# Nanobody mutations against a nucleotidyltransferase domain protein

The target was the polymerase beta nucleotidyltransferase domain-containing protein from unclassified Candidatus Margulisiibacteriota.

Target sequence: MTRQQYLEIIKNKIKKYNVLSVYIFGSYAKGTDQENSDIDLLMILDDDQQTEQVVNALSIELFPREYPIDILAYTRNQIKSKLKWNTFFQSIKKEGILIYGQDVIRVD

Starting nanobody, numbered sequentially along the chain: QVQLQESGGGLVQAGGSLRLSCAVSGIISSIRAMYWYRQAPGKQRELVAIILRRFGPFYADSAKGRFTISRDNTKNTVYLQMDNLKPEDTAVYYCNARGRFESYWGQGTQVTVSS

Modelled complex:
């Protein structure tokens, strides 16, 4: 299974949750990735979603992992709050690469 | 800096095909991702297709199986081949290039699909 096919599987599995957008962040977004680098995903969920439950359910559905993938999940309101002060999320706003949904981080 | 120019839009009957082009000029090596978006009147701009380095293309569900994004590096041009067009595909289509910190947009090209 290729990394491309694996990401497509993840995109299909997330449809049953209210996922608004998915971004690649980390070394790939910075342009410093290598062929075997981890894939870092940020999922932004609708505010009515329980982020830990979604990540846990998705982790069970992806077991065993075919590739090293880190998945973070936050609601839209949580991201809005973190963007005010948190340099990690500010860096994702600047350089994150959207691969699913709407670009909710960069909308004013 | 990067400049984008879309072309290839127009009026087509349902079931027809169009090929959109996005000519890219300027500092092309700074580009990390190329996108096609579309915006219908009264609706939010939506992602259609993505072409990235190290990955194959990604598609929105509405485009999957009907649209194909591709790149010709010799012409510095990104394409969107649209087949089996439907009236709901009617929109202004935008090419977008994303560098690490910057985003560049074309002016858009109108696609109108009549029933």
């Amino acid at each position: 299974m290729t990394r491309q096919q694996y990401l497509e599987i993840i995109k299909n599995k997330i449809k049953k949750y209210n996922v608004l957008s998915v971004y690649i962040f980390g070394s790939y977004a910075k342009g410093t990735d290598q062929e075997n680098s981890d894939i870092d995903l940020l999922m932004i969920l609708d505010d009515d979603q329980q982020t830990e439950q979604v990540v846990n359910a998705l982790s069970i559905e992806l077991f065993p992992r075919e590739y090293p993938i880190d998945i973070l999940a936050y609601t839209r309101n949580q991201i809005k709050s973190k963007l005010k002060w948190n340099t990690f999320f500010q860096s994702i706003k600047k350089e994150g690469i959207l691969i699913y949904g709407q670009d909710v981080i960069r909308v004013d | 800096q990067v400049q984008l120019q879309e072309s290839g839009g127009g009026l087509v009957q349902a079931g027809g095909s169009l090929r959109l082009s996005c000519a890219v000029s300027g500092i092309i090596s700074s580009i990390r991702a190329m996108y096609w978006y579309r915006q219908a009147p009264g609706k939010q701009r939506e992602l259609v297709a993505i072409i990235l380095r190290r990955f194959g293309p990604f598609y929105a569900d509405s485009a999957k199986g009907r649209f194909t994004i591709s790149r010709d590096n010799t012409k510095n041009t990104v394409y969107l081949q649209m087949d089996n067009l439907k009236p709901e595909d009617t929109a202004v289509y935008y090419c977008n290039a994303r560098g690490r910190f910057e985003s560049y947009w074309g002016q858009g090209t109108q696609v109108t699909v009549s029933s």

All structures, and the effect of each mutation on binding, were inferred from computational predictions rather than measured.

## 1. Y35→I + F101→Y

Annotation for Y35→I + F101→Y: predicted to be a far worse binder. In CDR1, Y35 had rested against target L98 and hydrogen-bonded to its backbone, while F101 in CDR3 only grazed target K94 and E95. The candidate could not be placed reliably on the target. Isoleucine cannot supply tyrosine's hydrogen bond, but this pair alone did not show which mutation was responsible. The starting design was kept.

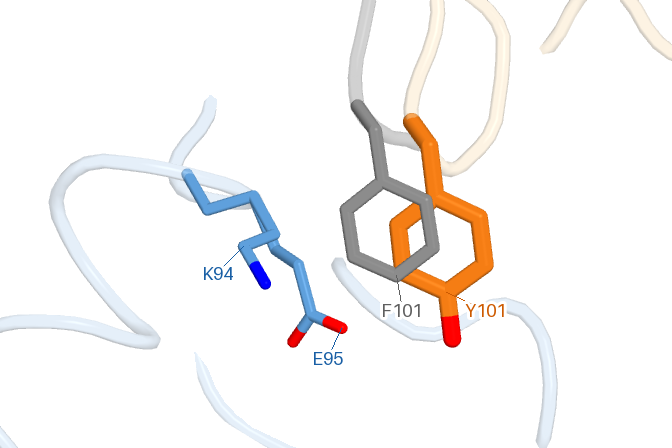
F101→Y beside target K94 and E95, with the old side chain gray, the new one orange and target residues blue. These views use one predicted model apiece and draw its polar contacts as dashes; only those that persist from model to model count as bonds in the text.

## 2. F58→L

Logged F58→L. Predicted affinity for the target: improved. In CDR2, F58 had lain along target helix residues Q4, L7, E8 and K11. Leucine kept E8 and reached I99 on a target strand, suggesting that a smaller, branched side chain fitted better between helix and strand. The backbone of binder R54 gained a hydrogen bond to target R3, while binder Q44 lost its bond to target Q102. F58→L was carried forward.

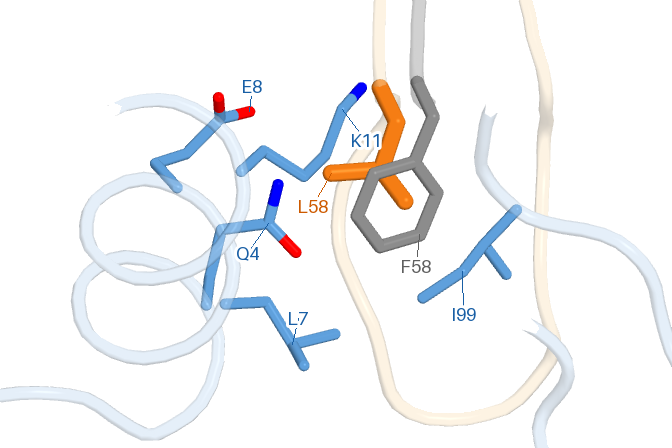
F58→L with target Q4, L7, E8, K11 and I99.

## 3. Y35→L

The sequence containing Y35→L was predicted to bind the target far more loosely. Leucine lost the hydrogen bond to the backbone of target L98 and only brushed I97 and L98. Binder R53 also let go of target Y28, and new framework contacts did not compensate. The position probably needed tyrosine's reach and hydroxyl group, and Y35 was retained.

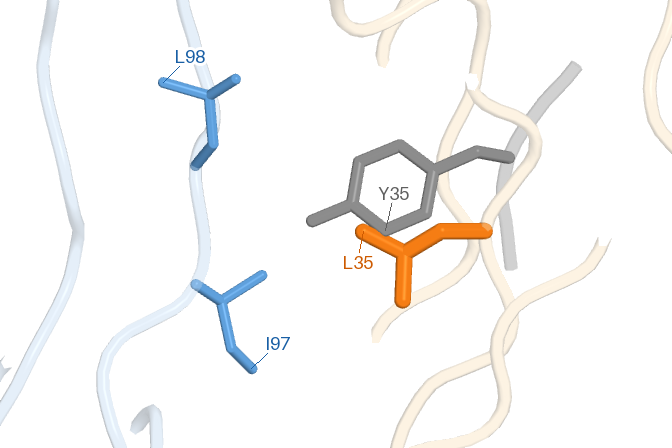
Y35→L with target I97 and L98.

## 4. F101→Y

Binding was modelled for F101→Y, which neither helped nor hurt appreciably. In the best design so far, F101 lay against target K94 and E95; tyrosine kept the K94 contact. The mutation was not adopted, but its neutrality pointed to Y35→I as the likelier problem in candidate 1.

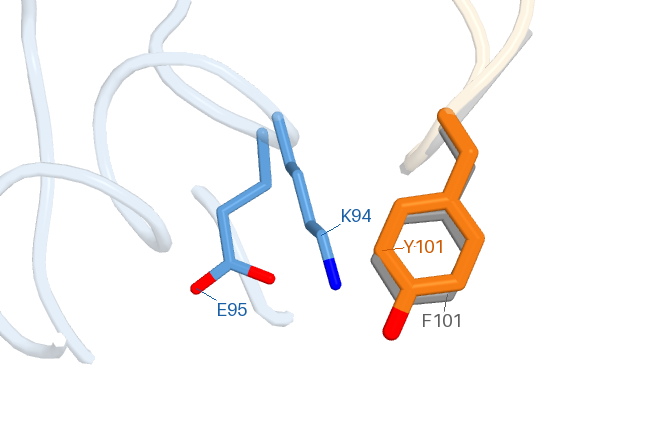
F101→Y with target K94 and E95.

## 5. R98→K

As a variant of the best design so far, R98→K was a stronger predicted binder. At this CDR3 position, both residues hydrogen-bonded to the backbone of target K94. Arginine had also pressed against the positively charged target R106, whereas lysine stayed nearby without that direct contact, which may have eased the repulsion. R98→K was carried forward alongside F58→L.

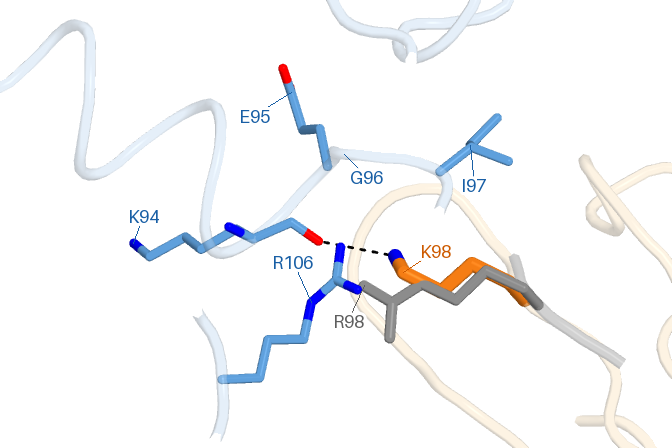
R98→K with target K94, E95, G96, I97 and R106.

## 6. F101→Y

Annotation for F101→Y, now alongside binder K98: predicted to be a neutral change. Either ring rested on target K94 and E95, and the added hydroxyl found no new partner. F101 stayed.

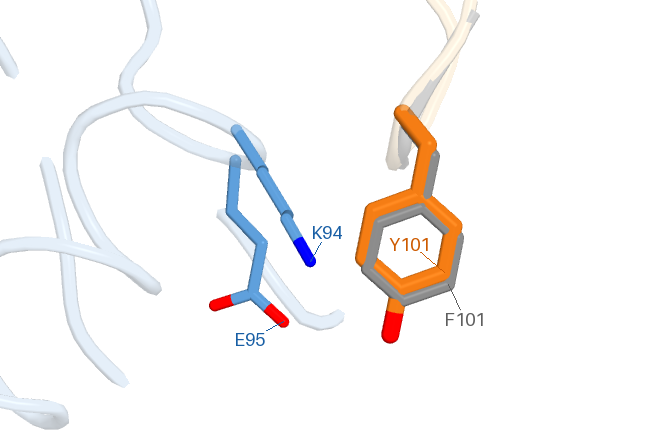
F101→Y next to target K94 and E95.

## 7. G99→T

Logged G99→T. Predicted affinity for the target: maintained. Neither glycine nor threonine made a lasting target contact from this CDR3 position, which probably explained the indifference. The mutation was set aside.

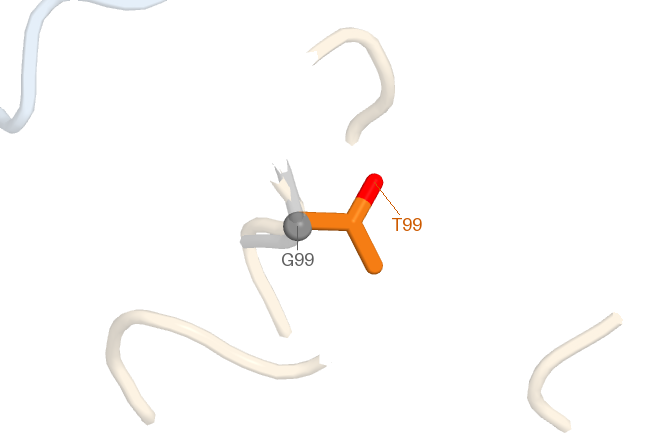
G99→T, with no target residue near enough to draw.

## 8. R54→G + F55→I

The sequence containing R54→G + F55→I was predicted to bind the target more tightly. In CDR2, R54 had formed a salt bridge with target D33 and touched Q34 and E35. Glycine gave these up, and its backbone hydrogen-bonded to target R3. Isoleucine kept the contacts of F55 with target R3, L7 and Y28, exchanging I39 for Q4.

Elsewhere, binder L47 settled onto target L98 and I99 and the backbone of binder R32 bonded to target Y28, although binder G56 lost its bond to target Q4. A slimmer, more flexible loop may have seated the nanobody better, but neither mutation was tested alone. Both were carried forward.

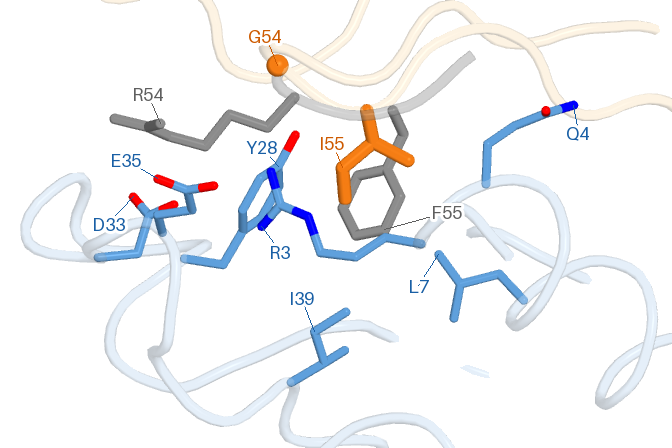
R54→G + F55→I with target R3, Q4, L7, Y28, D33, E35 and I39.

## 9. G54→M + Y59→F

Binding was modelled for G54→M + Y59→F, which hurt it. Both CDR2 positions kept their backbone hydrogen bonds, 54 to target R3 and 59 to target E8 and K11. However, binder L47 lost contact with target L98, and binder R53 lost its side-chain contacts with target Y28. Reduced loop flexibility was one possible cause, though the two mutations could not be separated. Neither was kept.

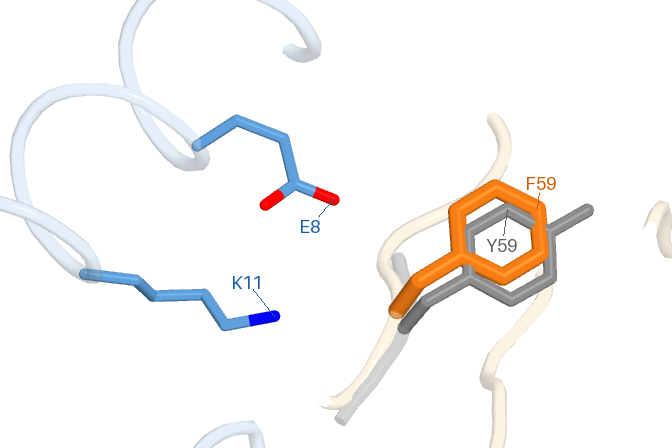
Y59→F with target E8 and K11.

## 10. R32→W + L52→W

As a variant of the best design so far, R32→W + L52→W was a far weaker predicted binder. R32 in CDR1 had hydrogen-bonded to target Y28, A29 and K30, and L52 in CDR2 had nestled against target I24, Y28 and I99. No dependable binding arrangement emerged. Either bulky tryptophan might have crowded the interface, and the pair was dropped.

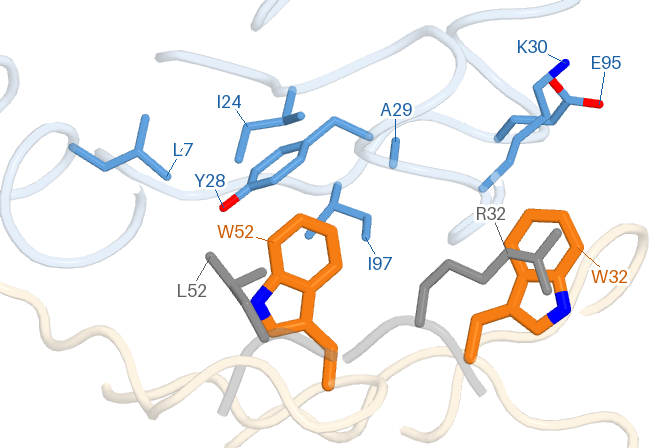
R32→W + L52→W with target L7, I24, Y28, A29, K30, E95 and I97.

## 11. Y59→H

Annotation for Y59→H: expected to be a neutral change. The hydrogen bonds to target E8 and K11 came from the binder's backbone and survived the swap. Binder R53 lost its salt bridge to target D33 and its side-chain contacts with target Y28, so the similar Y28 loss in candidate 9 probably did not explain that decline alone. Y59 was retained.

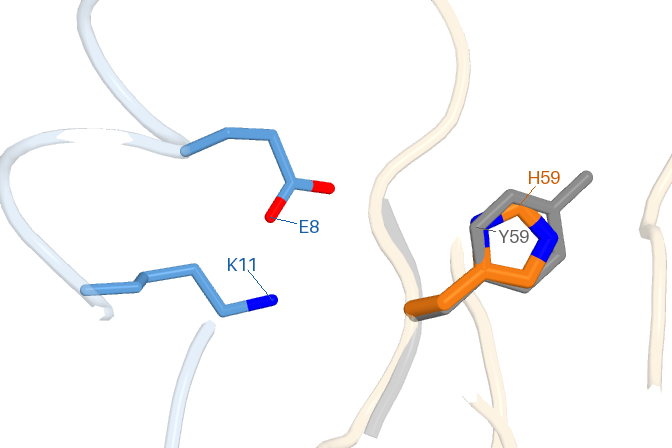
Y59→H with target E8 and K11.

## 12. G56→H + K98→H

Logged G56→H + K98→H. Predicted affinity for the target: greatly worsened. G56 in CDR2 had only skimmed target Q4, while binder K98 had bonded to the backbone of target K94. The candidate's placement was too uncertain for contacts to be read. Histidine may have strained the loop at 56, fallen short at 98, or both. Neither mutation was kept.

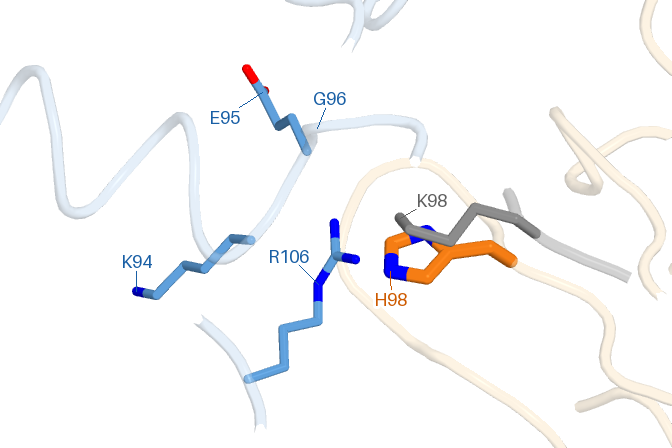
K98→H with target K94, E95, G96 and R106.

## 13. R32→M

The sequence containing R32→M was predicted to bind with about the same tightness. Methionine gave up the hydrogen bonds to target Y28, A29 and K30 and lay against target G31 and I97. Nonpolar contact may have offset the loss, or those bonds may have contributed little. R32 stayed.

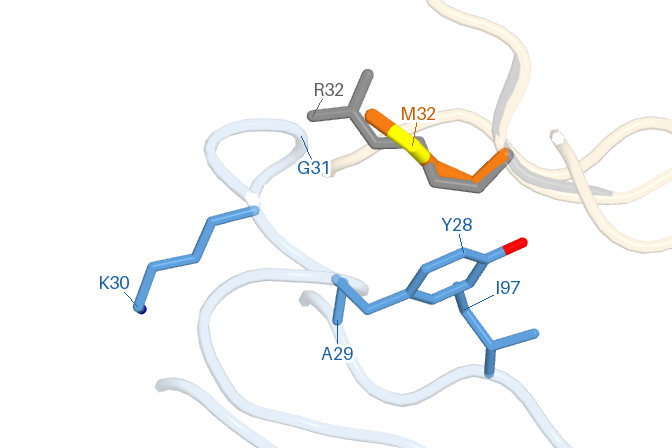
R32→M with target Y28, A29, K30, G31 and I97.

## 14. L52→I

Binding was modelled for L52→I, which made little difference. Isoleucine touched target I97 in place of I24, Y28 and I99. Binder R32 also rearranged, losing its bonds to target A29 and K30 but gaining a salt bridge to D33. This hydrophobic patch apparently accepted another aliphatic residue of equal size. L52 was retained.

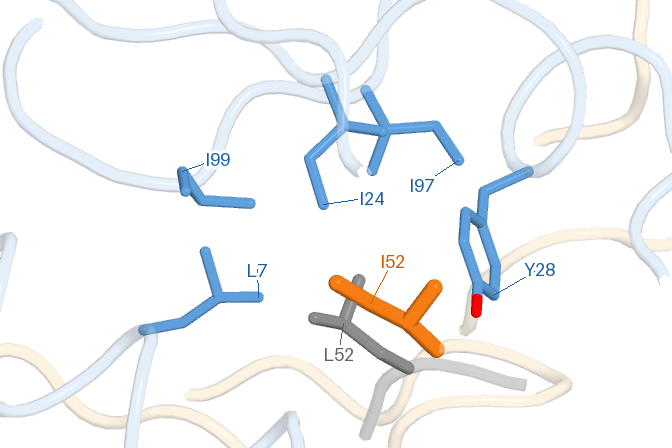
L52→I with target L7, I24, Y28, I97 and I99.

## 15. G56→Q + Y59→Q

As a variant of the best design so far, G56→Q + Y59→Q was a much weaker predicted binder. Binder Q56 gained contact and a backbone hydrogen bond with target Q4, while binder Q59 kept its bond to target K11 but not E8. Binder G54, L58 and K64 lost their links to target R3, I99 and E8, respectively. These scattered losses suggested that CDR2 had shifted, through either mutation. Both were dropped.

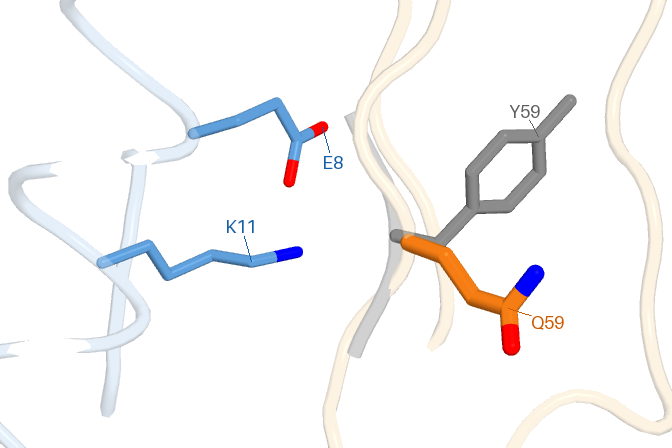
Y59→Q with target E8 and K11.

## 16. I50→D

Annotation for I50→D: predicted to be a far worse binder. I50 in CDR2 had sat against target I99, and the aspartate candidate yielded no trustworthy complex. Burying a charge against this nonpolar strand residue was probably too costly. I50 stayed.

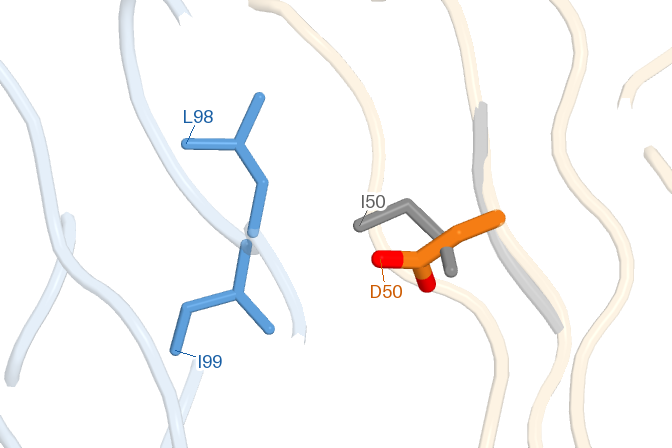
I50→D laid onto the earlier design's pose, with target L98 and I99.

## 17. G56→R

Logged G56→R. Predicted affinity for the target: sharply worsened. Arginine gained contact and a backbone hydrogen bond with target Q4, but binder R32 lost its bond to target Y28, and binder L47 and L52 parted from target I99 and I24, respectively. Glycine probably allowed a loop shape that larger residues disturbed, an inference that also fitted candidates 12 and 15. G56 was retained.

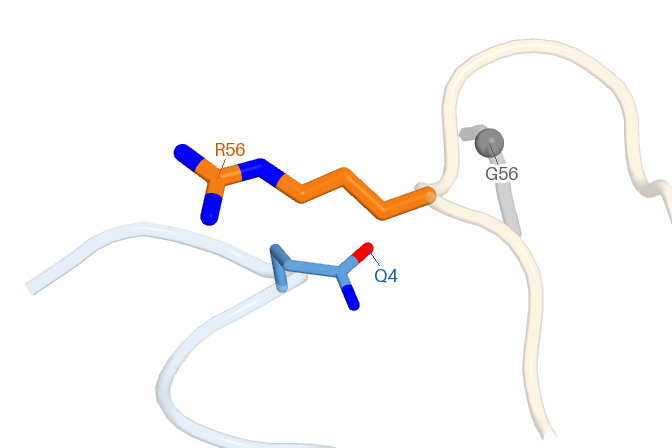
G56→R with target Q4.

## 18. L52→F

The sequence containing L52→F was predicted to bind far more loosely. Phenylalanine kept target I24 but lost Y28 and I99, and binder R32 lost contacts with target Y28, A29 and I97. The ring was probably too bulky, consistent with the tolerated isoleucine and the poor result for the tryptophan pair. The mutation was dropped.

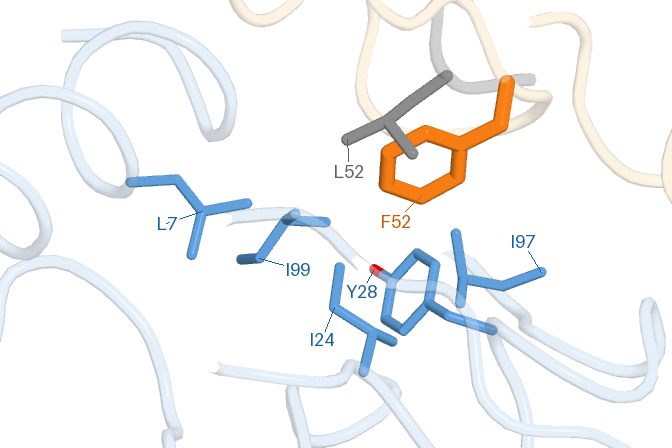
L52→F with target L7, I24, Y28, I97 and I99.

## Final design

The best design overall was candidate 8, carrying R54→G + F55→I + F58→L + R98→K. Its interface was modelled with confidence, and its predicted binding was far better than that of the starting nanobody.

Final sequence: QVQLQESGGGLVQAGGSLRLSCAVSGIISSIRAMYWYRQAPGKQRELVAIILRGIGPLYADSAKGRFTISRDNTKNTVYLQMDNLKPEDTAVYYCNAKGRFESYWGQGTQVTVSS

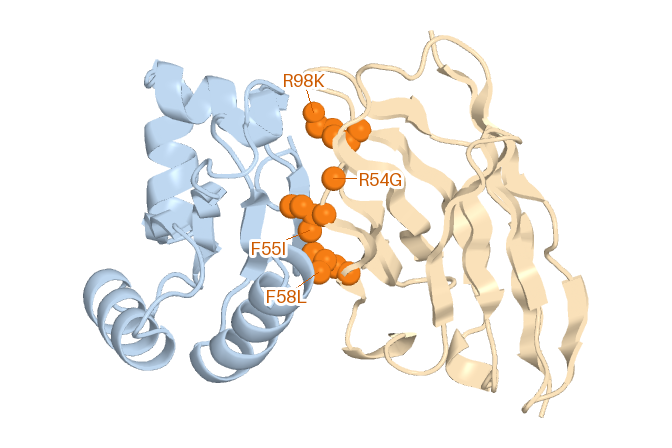
The final complex, with the target pale blue, the binder pale orange and side chains that differ from the start as orange spheres.

## What the predictions favored

The predictions favored moderately sized aliphatic side chains at the center of the interface. Binder L47, I50, L52, I55 and L58 covered a surface formed by target L7, I24, Y28, L98 and I99. They also favored tyrosine at binder position 35 and lysine at 98, bonding to the backbones of target L98 and K94, respectively. CDR2 did best with glycine at 56 and with G54 paired with I55.

Binder D61, K64 and R100 formed salt bridges with target K15, E8 and E95, though their importance was untested. Binder positions 32, 59, 99 and 101 each tolerated a substitution without gain.

The predictions argued against a negative charge at binder position 50, an aromatic ring at 52, an aliphatic replacement at 35 and a large side chain at 56, even one that added local contacts.